Q: What surface does the binder cover on this target, the large subunit ribosomal protein L7A from Candidatus Fimimonas?

A: It covers a strand near the N-terminus, the helix that follows, and the end of a later helix with its adjoining loop. The structures and binding outcomes here all come from computational prediction, not measurement.

Q: The target sequence is: MDNNTERTVVGKKQILRFTKANELKRIRIATDADADYVRAIVSVAKAHNVPVETEDTMEQIAHRYGIDVPCGAVGFLK

The binder, a nanobody numbered sequentially along its chain, starts as: DVQLVESGGGLVHPGGSLRLSCAASGRTISNSAVGWFRQAPGKDREFVAAINVRYGTLYYADSVQGRFTISRDNDKNSVYLQMNSLKPEDTAVYYCAAAASGRLTLREEKFDYWGRGTQVTVSS

Predicted complex (target, then binder):
Amino acid sequence: MDNNTERTVVGKKQILRFTKANELKRIRIATDADADYVRAIVSVAKAHNVPVETEDTMEQIAHRYGIDVPCGAVGFLK
Amino acid sequence: DVQLVESGGGLVHPGGSLRLSCAASGRTISNSAVGWFRQAPGKDREFVAAINVRYGTLYYADSVQGRFTISRDNDKNSVYLQMNSLKPEDTAVYYCAAAASGRLTLREEKFDYWGRGTQVTVSS
Repeated sequence: MDNNTERTVVGKKQILRFTKANELKRIRIATDADADYVRAIVSVAKAHNVPVETEDTMEQIAHRYGIDVPCGAVGFLK
Repeated sequence: DVQLVESGGGLVHPGGSLRLSCAASGRTISNSAVGWFRQAPGKDREFVAAINVRYGTLYYADSVQGRFTISRDNDKNSVYLQMNSLKPEDTAVYYCAAAASGRLTLREEKFDYWGRGTQVTVSS
């Protein structure tokens, strides 16, 4: 059985809030996410020294993290 | 067939905390998505929080983010909702629900199994 136990949060609002609370160790942004969406997350992540990686499309993120809609970003909890 | 039983509701003063449990029986929910919904008198039932139990993916409604934490315990076949900084507006019957598809969703029509609910009352 695939044992992916790393806890994640999804969606811009949650990622911004968890980033500001210093609760994320890194953020993954979809390669096809909207530019304004990306800028909002990157700005806050940079201010809080949270690494950002760009990997996977929005559909790939939804599939990988078990979400029923395309997803622009995922945050990994400390 | 899975049966869901909520517990941990009660009366609490504003600012207080409660922990709700959703115990599943009949089969494991380790490959399910589990959500919490609530319904206040005279209002529509609304989404509170959800977890994809297999992948650990979390989503919170705007009104509870930062105050509520959803978690899982696969050994006990259970999901929990830790509710902190409770407000009178949180007063409602809280329901847990499971989606057999195993995909995280906020849409209540996608949830196949529902508990009977547990009352949470936040009052002075």

How do they meet?

A: The binder's CDR2 pairs backbone to backbone with the target strand at T8 and reaches across to target Y65 and G66. CDR3 lies along the target loop from G66 to D68. The binder's framework residues Y60, D62 and Q65 meet the helix carrying K13, Q14, R17 and F18.

Q: What does Y59L/R103G do to the binder?

A: It is expected to hurt badly, leaving no reliable binding pose. In the starting design, CDR2's Y59 rests against target Q14, while CDR3's R103 lies along target I67 and D68 and hydrogen-bonds to the I67 backbone. Leucine shortens one side chain and glycine removes the other, so both loops may lose support.

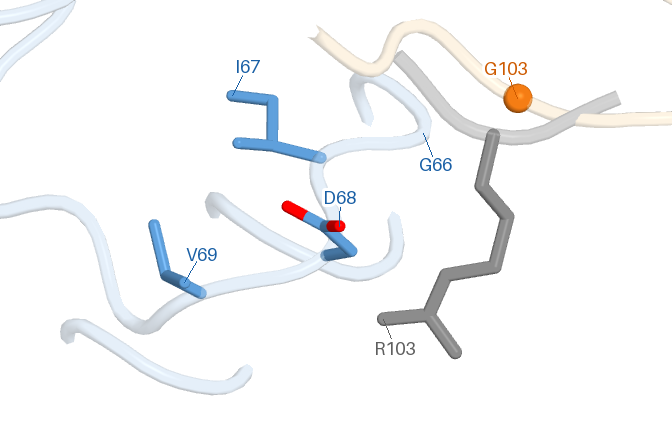
R103G beside target G66 to V69, with the old side chain gray, the new one orange and target residues blue. Dashes in these pictures mark polar contacts in a single prediction; the description keeps to bonds found in a majority of the models.

Q: What about Y59N/R103Y/T105N?

A: This variant is also expected to hurt a great deal, and its placement is uncertain. Asparagine offers target Q14 less surface than a ring, and tyrosine lacks arginine's positive charge beside the acidic target D68. The binder's T105 hydroxyl, which hydrogen-bonds to D68, is replaced too. Any of these could matter.

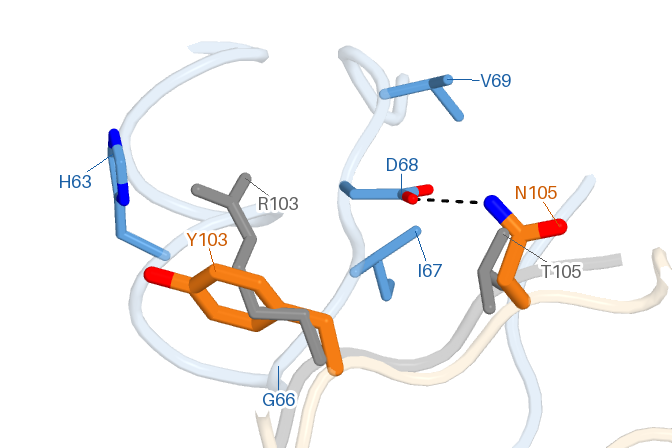
R103Y and T105N near target H63 and G66 to V69.

Q: And Y55T/Y59H/T105K?

A: Expect it to hurt severely. The binder's Y55 covers target Y65 and G66, which a short threonine may not reach. Lysine could in principle pair with target D68, but it is much longer than the threonine it replaces. With Y59 also changed and no dependable model of the complex, the cause stays open.

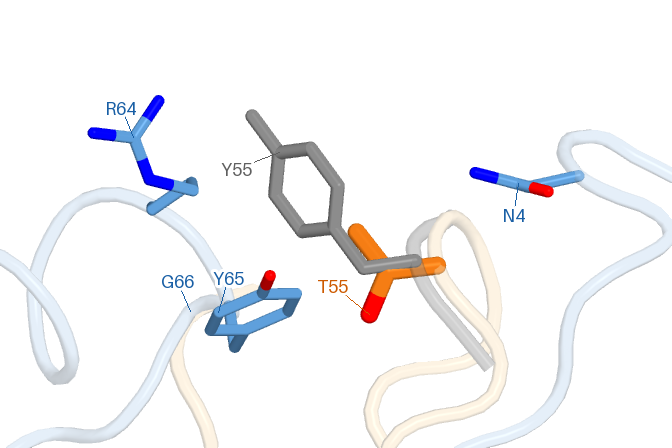
Y55T with target N4, R64, Y65 and G66.

Q: How does Y55R/L104V fare?

A: It is expected to hurt sharply, with no convincing arrangement of the two proteins. Arginine replaces the ring lying on target Y65. The binder's L104 hydrogen-bonds through its backbone to target G66 and D68. Valine keeps those backbone atoms, but its branch close to the main chain might disturb their alignment.

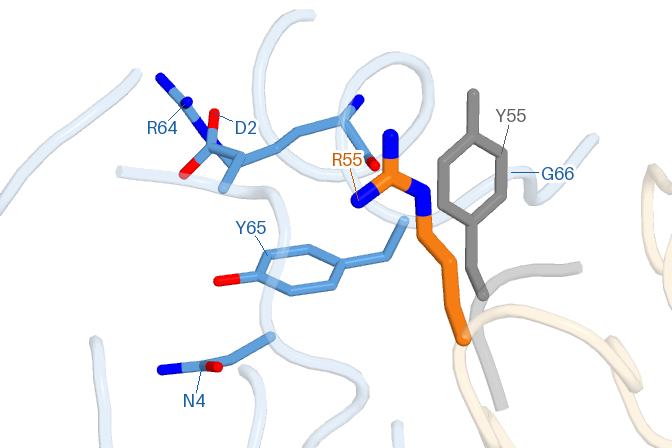
Y55R with target D2, N4 and R64 to G66.

Q: What happens with R54W/G56M/T57Y?

A: Together they are expected to hurt greatly, and the binder finds no clear position. Its R54 only grazes target N4, but G56 pairs with the T8 backbone. The binder's T57 nestles among target V10, Y65 and I67 and hydrogen-bonds to the Y65 backbone. A tyrosine may be too large there, though its share is not isolated.

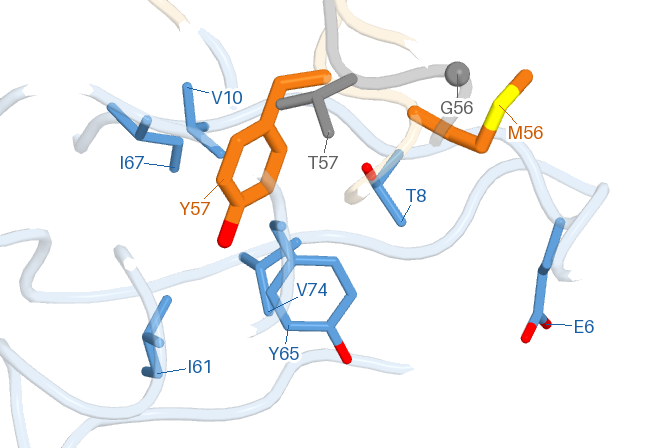
T57Y and G56M, laid onto the earlier design's pose, near target T8, V10, Y65 and I67.

Q: What does Y55R/R107E do?

A: It is expected to help, and becomes the best design so far. The binder's R55 still lies against target Y65 and, in place of tyrosine's contact with G66, hydrogen-bonds to the R64 backbone. Arginine suits such a helix end, where backbone carbonyls can accept hydrogen bonds.

In CDR3, R107 has no steady target contact, while E107 sits near the like-charged target D68, so the contacts don't explain any benefit there. The binder's L58 also loses its packing on target V9. Since Y55R appears in the L104V variant too, that setback may reflect the valine or the absence of E107.

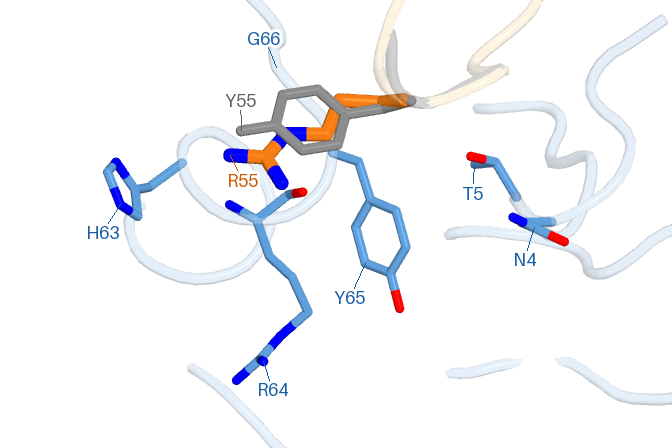
Y55R with target N4, T5 and H63 to G66.

Q: With Y55R/R107E carried forward, what about R54Q/Y59V?

A: This pair is expected to hurt. Glutamine gives up the binder's faint touch between R54 and target T5. Y59 spans target V10 and Q14 in the best design so far, whereas valine reaches only Q14. The binder gains hydrogen bonds from T57 to target T8 and from L58 to the V10 backbone, but these may not make up for the missing ring.

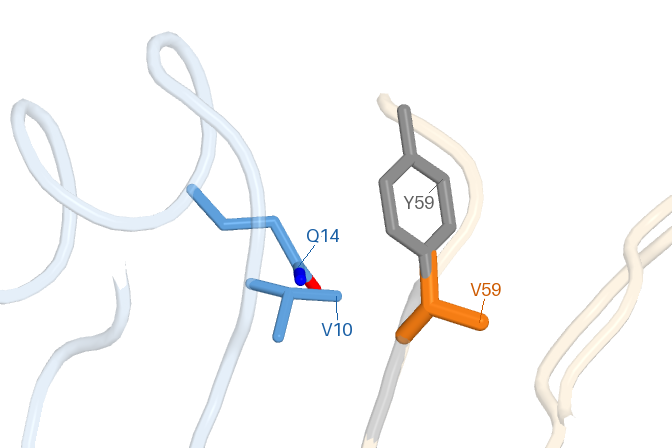
Y59V with target V10 and Q14.

Q: And N52Q/R54P?

A: The prediction is that it hurts heavily, with no trustworthy pose. The binder's N52 hydrogen-bonds to the target's G66 backbone, and glutamine's extra carbon could carry the amide past that partner. Proline at 54 replaces little contact but might reshape CDR2.

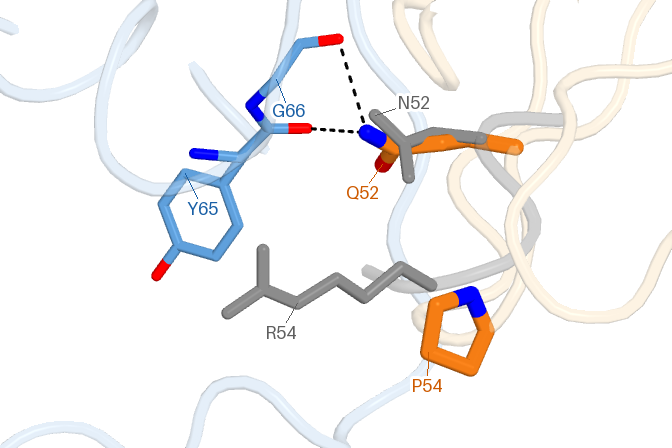
N52Q and R54P near target Y65 and G66.

Q: How about Y59W/T105S/K110G?

A: It is expected to hurt badly, and the model cannot settle on a complex. In the best design so far, the binder's K110 forms a salt bridge with target D68, while T105 both hydrogen-bonds to D68 and presses against it. Glycine removes the charge, and serine keeps the hydroxyl but drops the methyl. Tryptophan may also crowd target V10 and Q14.

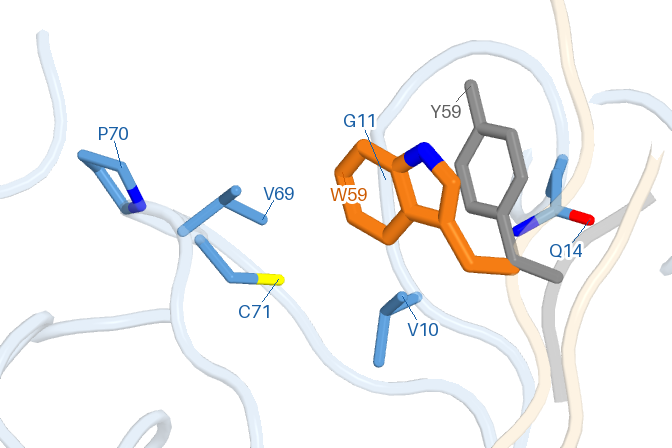
Y59W with target V10, G11, Q14 and V69 to C71.

Q: What comes of N52S/G56A?

A: Small as these substitutions are, they are expected to hurt a lot, leaving the binder's placement unresolved. Serine may fall short of the target G66 backbone that N52 reaches. Alanine keeps the backbone atoms that pair with target T8, so the old contacts give no clear reason to blame it.

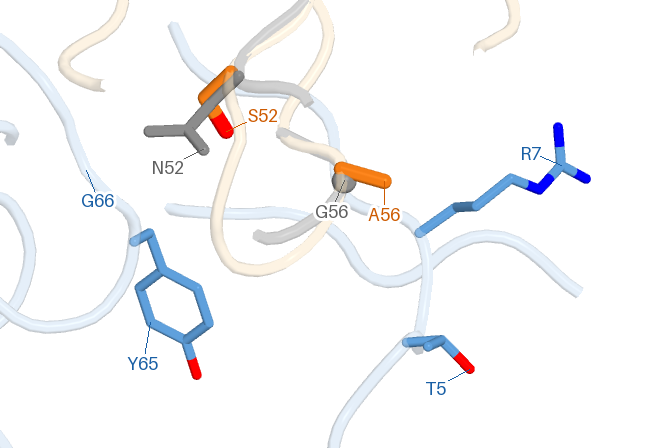
G56A and N52S near target T5, R7, Y65 and G66.

Q: And L58V/T105V?

A: This variant is expected to hurt severely, with no credible pose. Valine is about the shape of threonine but has no hydroxyl, so it cannot keep the binder's T105 side-chain hydrogen bond to target D68. The binder's L58 pairs with target T8 through its backbone, which makes valine's effect there harder to judge.

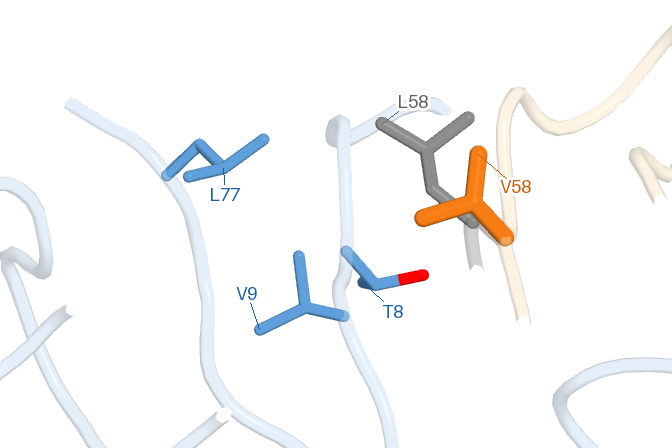
L58V with target T8, V9 and L77.

Q: What does G56A/L58F/L104P do?

A: Expect it to hurt greatly, as no reliable complex emerges. All three binder positions make backbone hydrogen bonds, 56 and 58 with target T8 and 104 with target G66 and D68. Proline has no amide hydrogen to donate and restricts the main chain, making it a plausible cause.

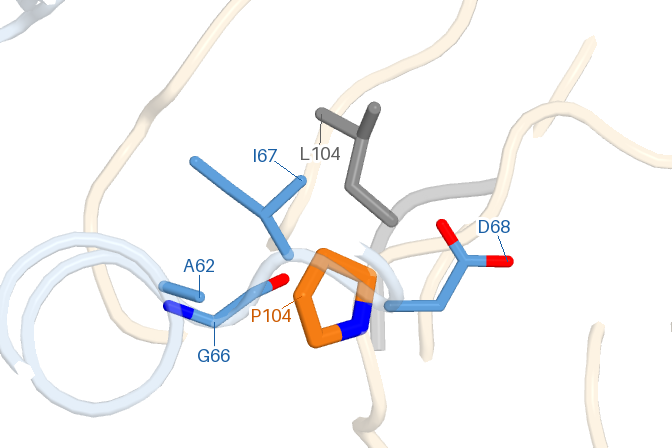
L104P, laid onto the earlier design's pose, near target A62 and G66 to D68.

Q: What about T57I/L104P?

A: Again the pair is expected to hurt sharply, and the pose is undetermined. Proline poses the same problem for pairing with the target loop. Isoleucine might seem suited to the greasy patch of target V10, Y65 and I67, but it lacks the hydroxyl with which the binder's T57 can bond to the Y65 backbone.

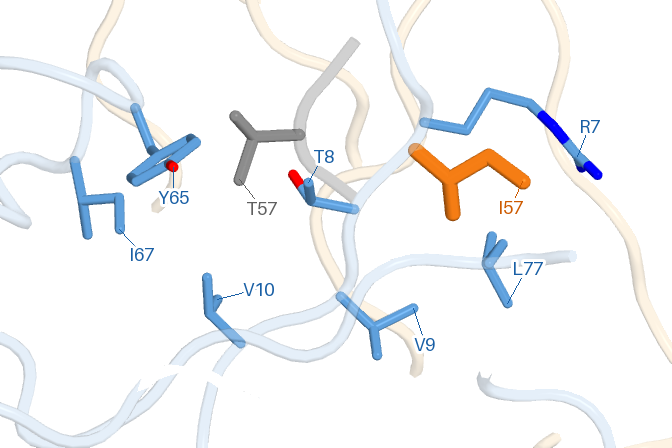
T57I, laid onto the earlier design's pose, near target T8, V10, Y65 and I67.

Q: How does G56Y/T57W/K110P fare?

A: It is expected to hurt a great deal, with no well-defined docking. Large rings enter CDR2 where it runs along target T8, and tryptophan may overfill threonine's place between target V10 and Y65. Proline also removes the binder's K110 charge opposite target D68.

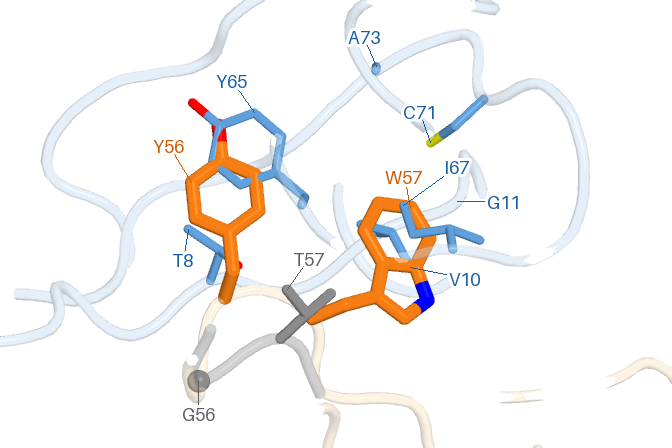
T57W and G56Y, laid onto the earlier design's pose, near target T8, V10, Y65 and I67.

Q: And L58T/E107R/F111Y?

A: These are expected to hurt badly, leaving the complex uncertain. The contacts explain little: threonine can still offer its backbone to target T8, the binder's F111 has no steady target contact, and arginine removes a like charge near target D68. Still, the variant undoes R107E, so E107 may contribute in some indirect way.

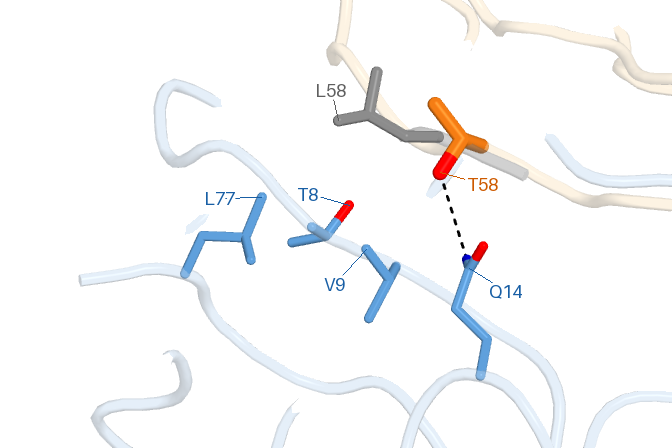
L58T with target T8, V9, Q14 and L77.

Q: What happens with R55A/L104K?

A: The pair is expected to hurt heavily, and no dependable pose remains. Alanine is too short to replace the binder's R55 against target Y65 or to reach the R64 backbone. Lysine at 104 brings a positive charge toward target D68, but any such attraction does not rescue this variant.

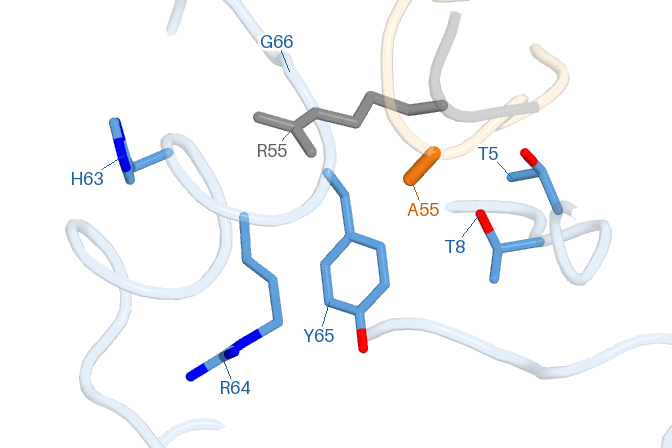
R55A, laid onto the earlier design's pose, near target T5, T8 and H63 to G66.

Q: What about R54T/G56E/Y59N?

A: It is expected to hurt severely, with the binder's position in doubt. Asparagine removes the ring that spans target V10 and Q14. Glutamate adds a charge where CDR2 pairs with target T8, and threonine replaces an arginine that just brushes target T5. The ring is a reasonable suspect, since every variant replacing it fares worse, though always with other substitutions.

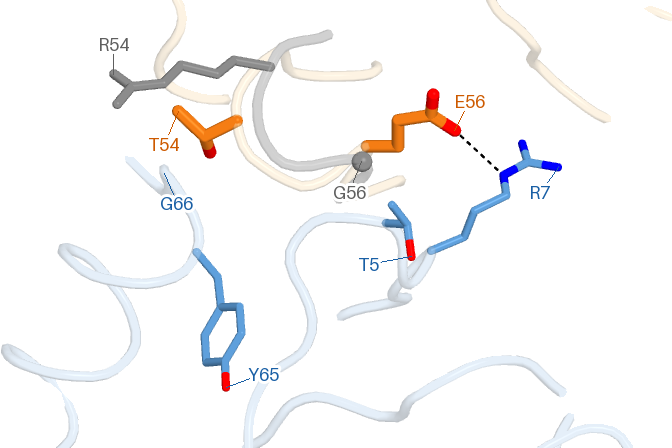
G56E and R54T near target T5, R7, Y65 and G66.

Q: And R55S/L58V?

A: Expect this to hurt greatly too, with no convincing complex. Serine is polar but lacks the reach of the binder's R55 toward target R64 and Y65. L58V, on the stretch paired with target T8, again comes with a partner substitution, so its own effect is unknown.

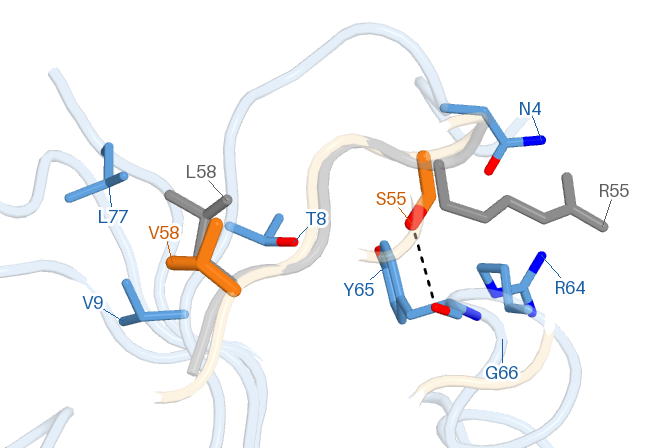
R55S and L58V near target T8, V9, R64 to G66 and L77.

Q: What does G56L/A100L/L106F do?

A: It is expected to help, and becomes the best design so far. The binder's L56 keeps glycine's backbone pairing with target T8 and adds packing against target T5 and R7. Its framework Q65 also gains contact with target Q14.

Neither CDR3 position, 100 or 106, has steady target contact before or after. Leucine at 56 is therefore the most visible explanation, although the others could help by shaping CDR3. Position 56 can evidently take a side chain, so the setbacks with alanine, methionine, tyrosine and glutamate may reflect those particular residues or their companion substitutions.

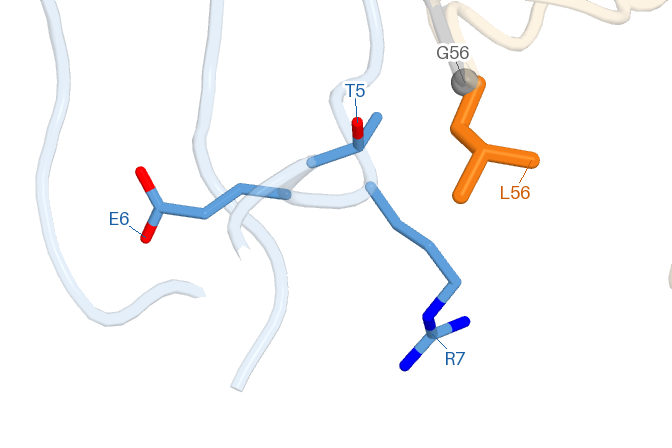
G56L with target T5, E6 and R7.

Q: Which design is best overall?

A: The one carrying Y55R/G56L/A100L/L106F/R107E. Its predicted binding is far better than the starting design's, and the modelled interface is moderately confident. Its sequence is: DVQLVESGGGLVHPGGSLRLSCAASGRTISNSAVGWFRQAPGKDREFVAAINVRRLTLYYADSVQGRFTISRDNDKNSVYLQMNSLKPEDTAVYYCAAALSGRLTFEEEKFDYWGRGTQVTVSS

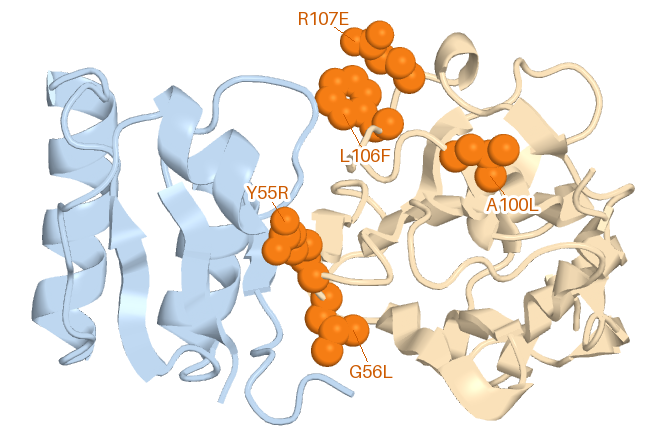
The whole final complex, target pale blue and binder pale orange, with side chains that differ from the start as orange spheres.

Q: What does this target want from a binder?

A: The predictions favor backbone pairing at two places: binder L56 and L58 along the target strand at T8 and V10, and binder L104 along the target loop at G66 and D68.

In CDR2, they favor asparagine at 52 to reach the target G66 backbone, a long arginine at 55 against target Y65, and leucine at 56 against target T5 and R7. A compact threonine at 57 fits beside target Y65 and I67, and tyrosine at 59 spans target V10 and Q14.

In CDR3, they favor surrounding target D68 with R103, the T105 hydroxyl and the K110 charge, while retaining E107 despite its like charge. The framework's Y60, D62 and Q65 cover the target helix, with acidic D62 paired to target K13.

The predictions disfavor variants with proline at binder position 104, large rings at 57, short side chains at 55, or replacements for Y59, N52 or T105. Each of these comes combined with other substitutions, so they are cautions rather than separately established rules.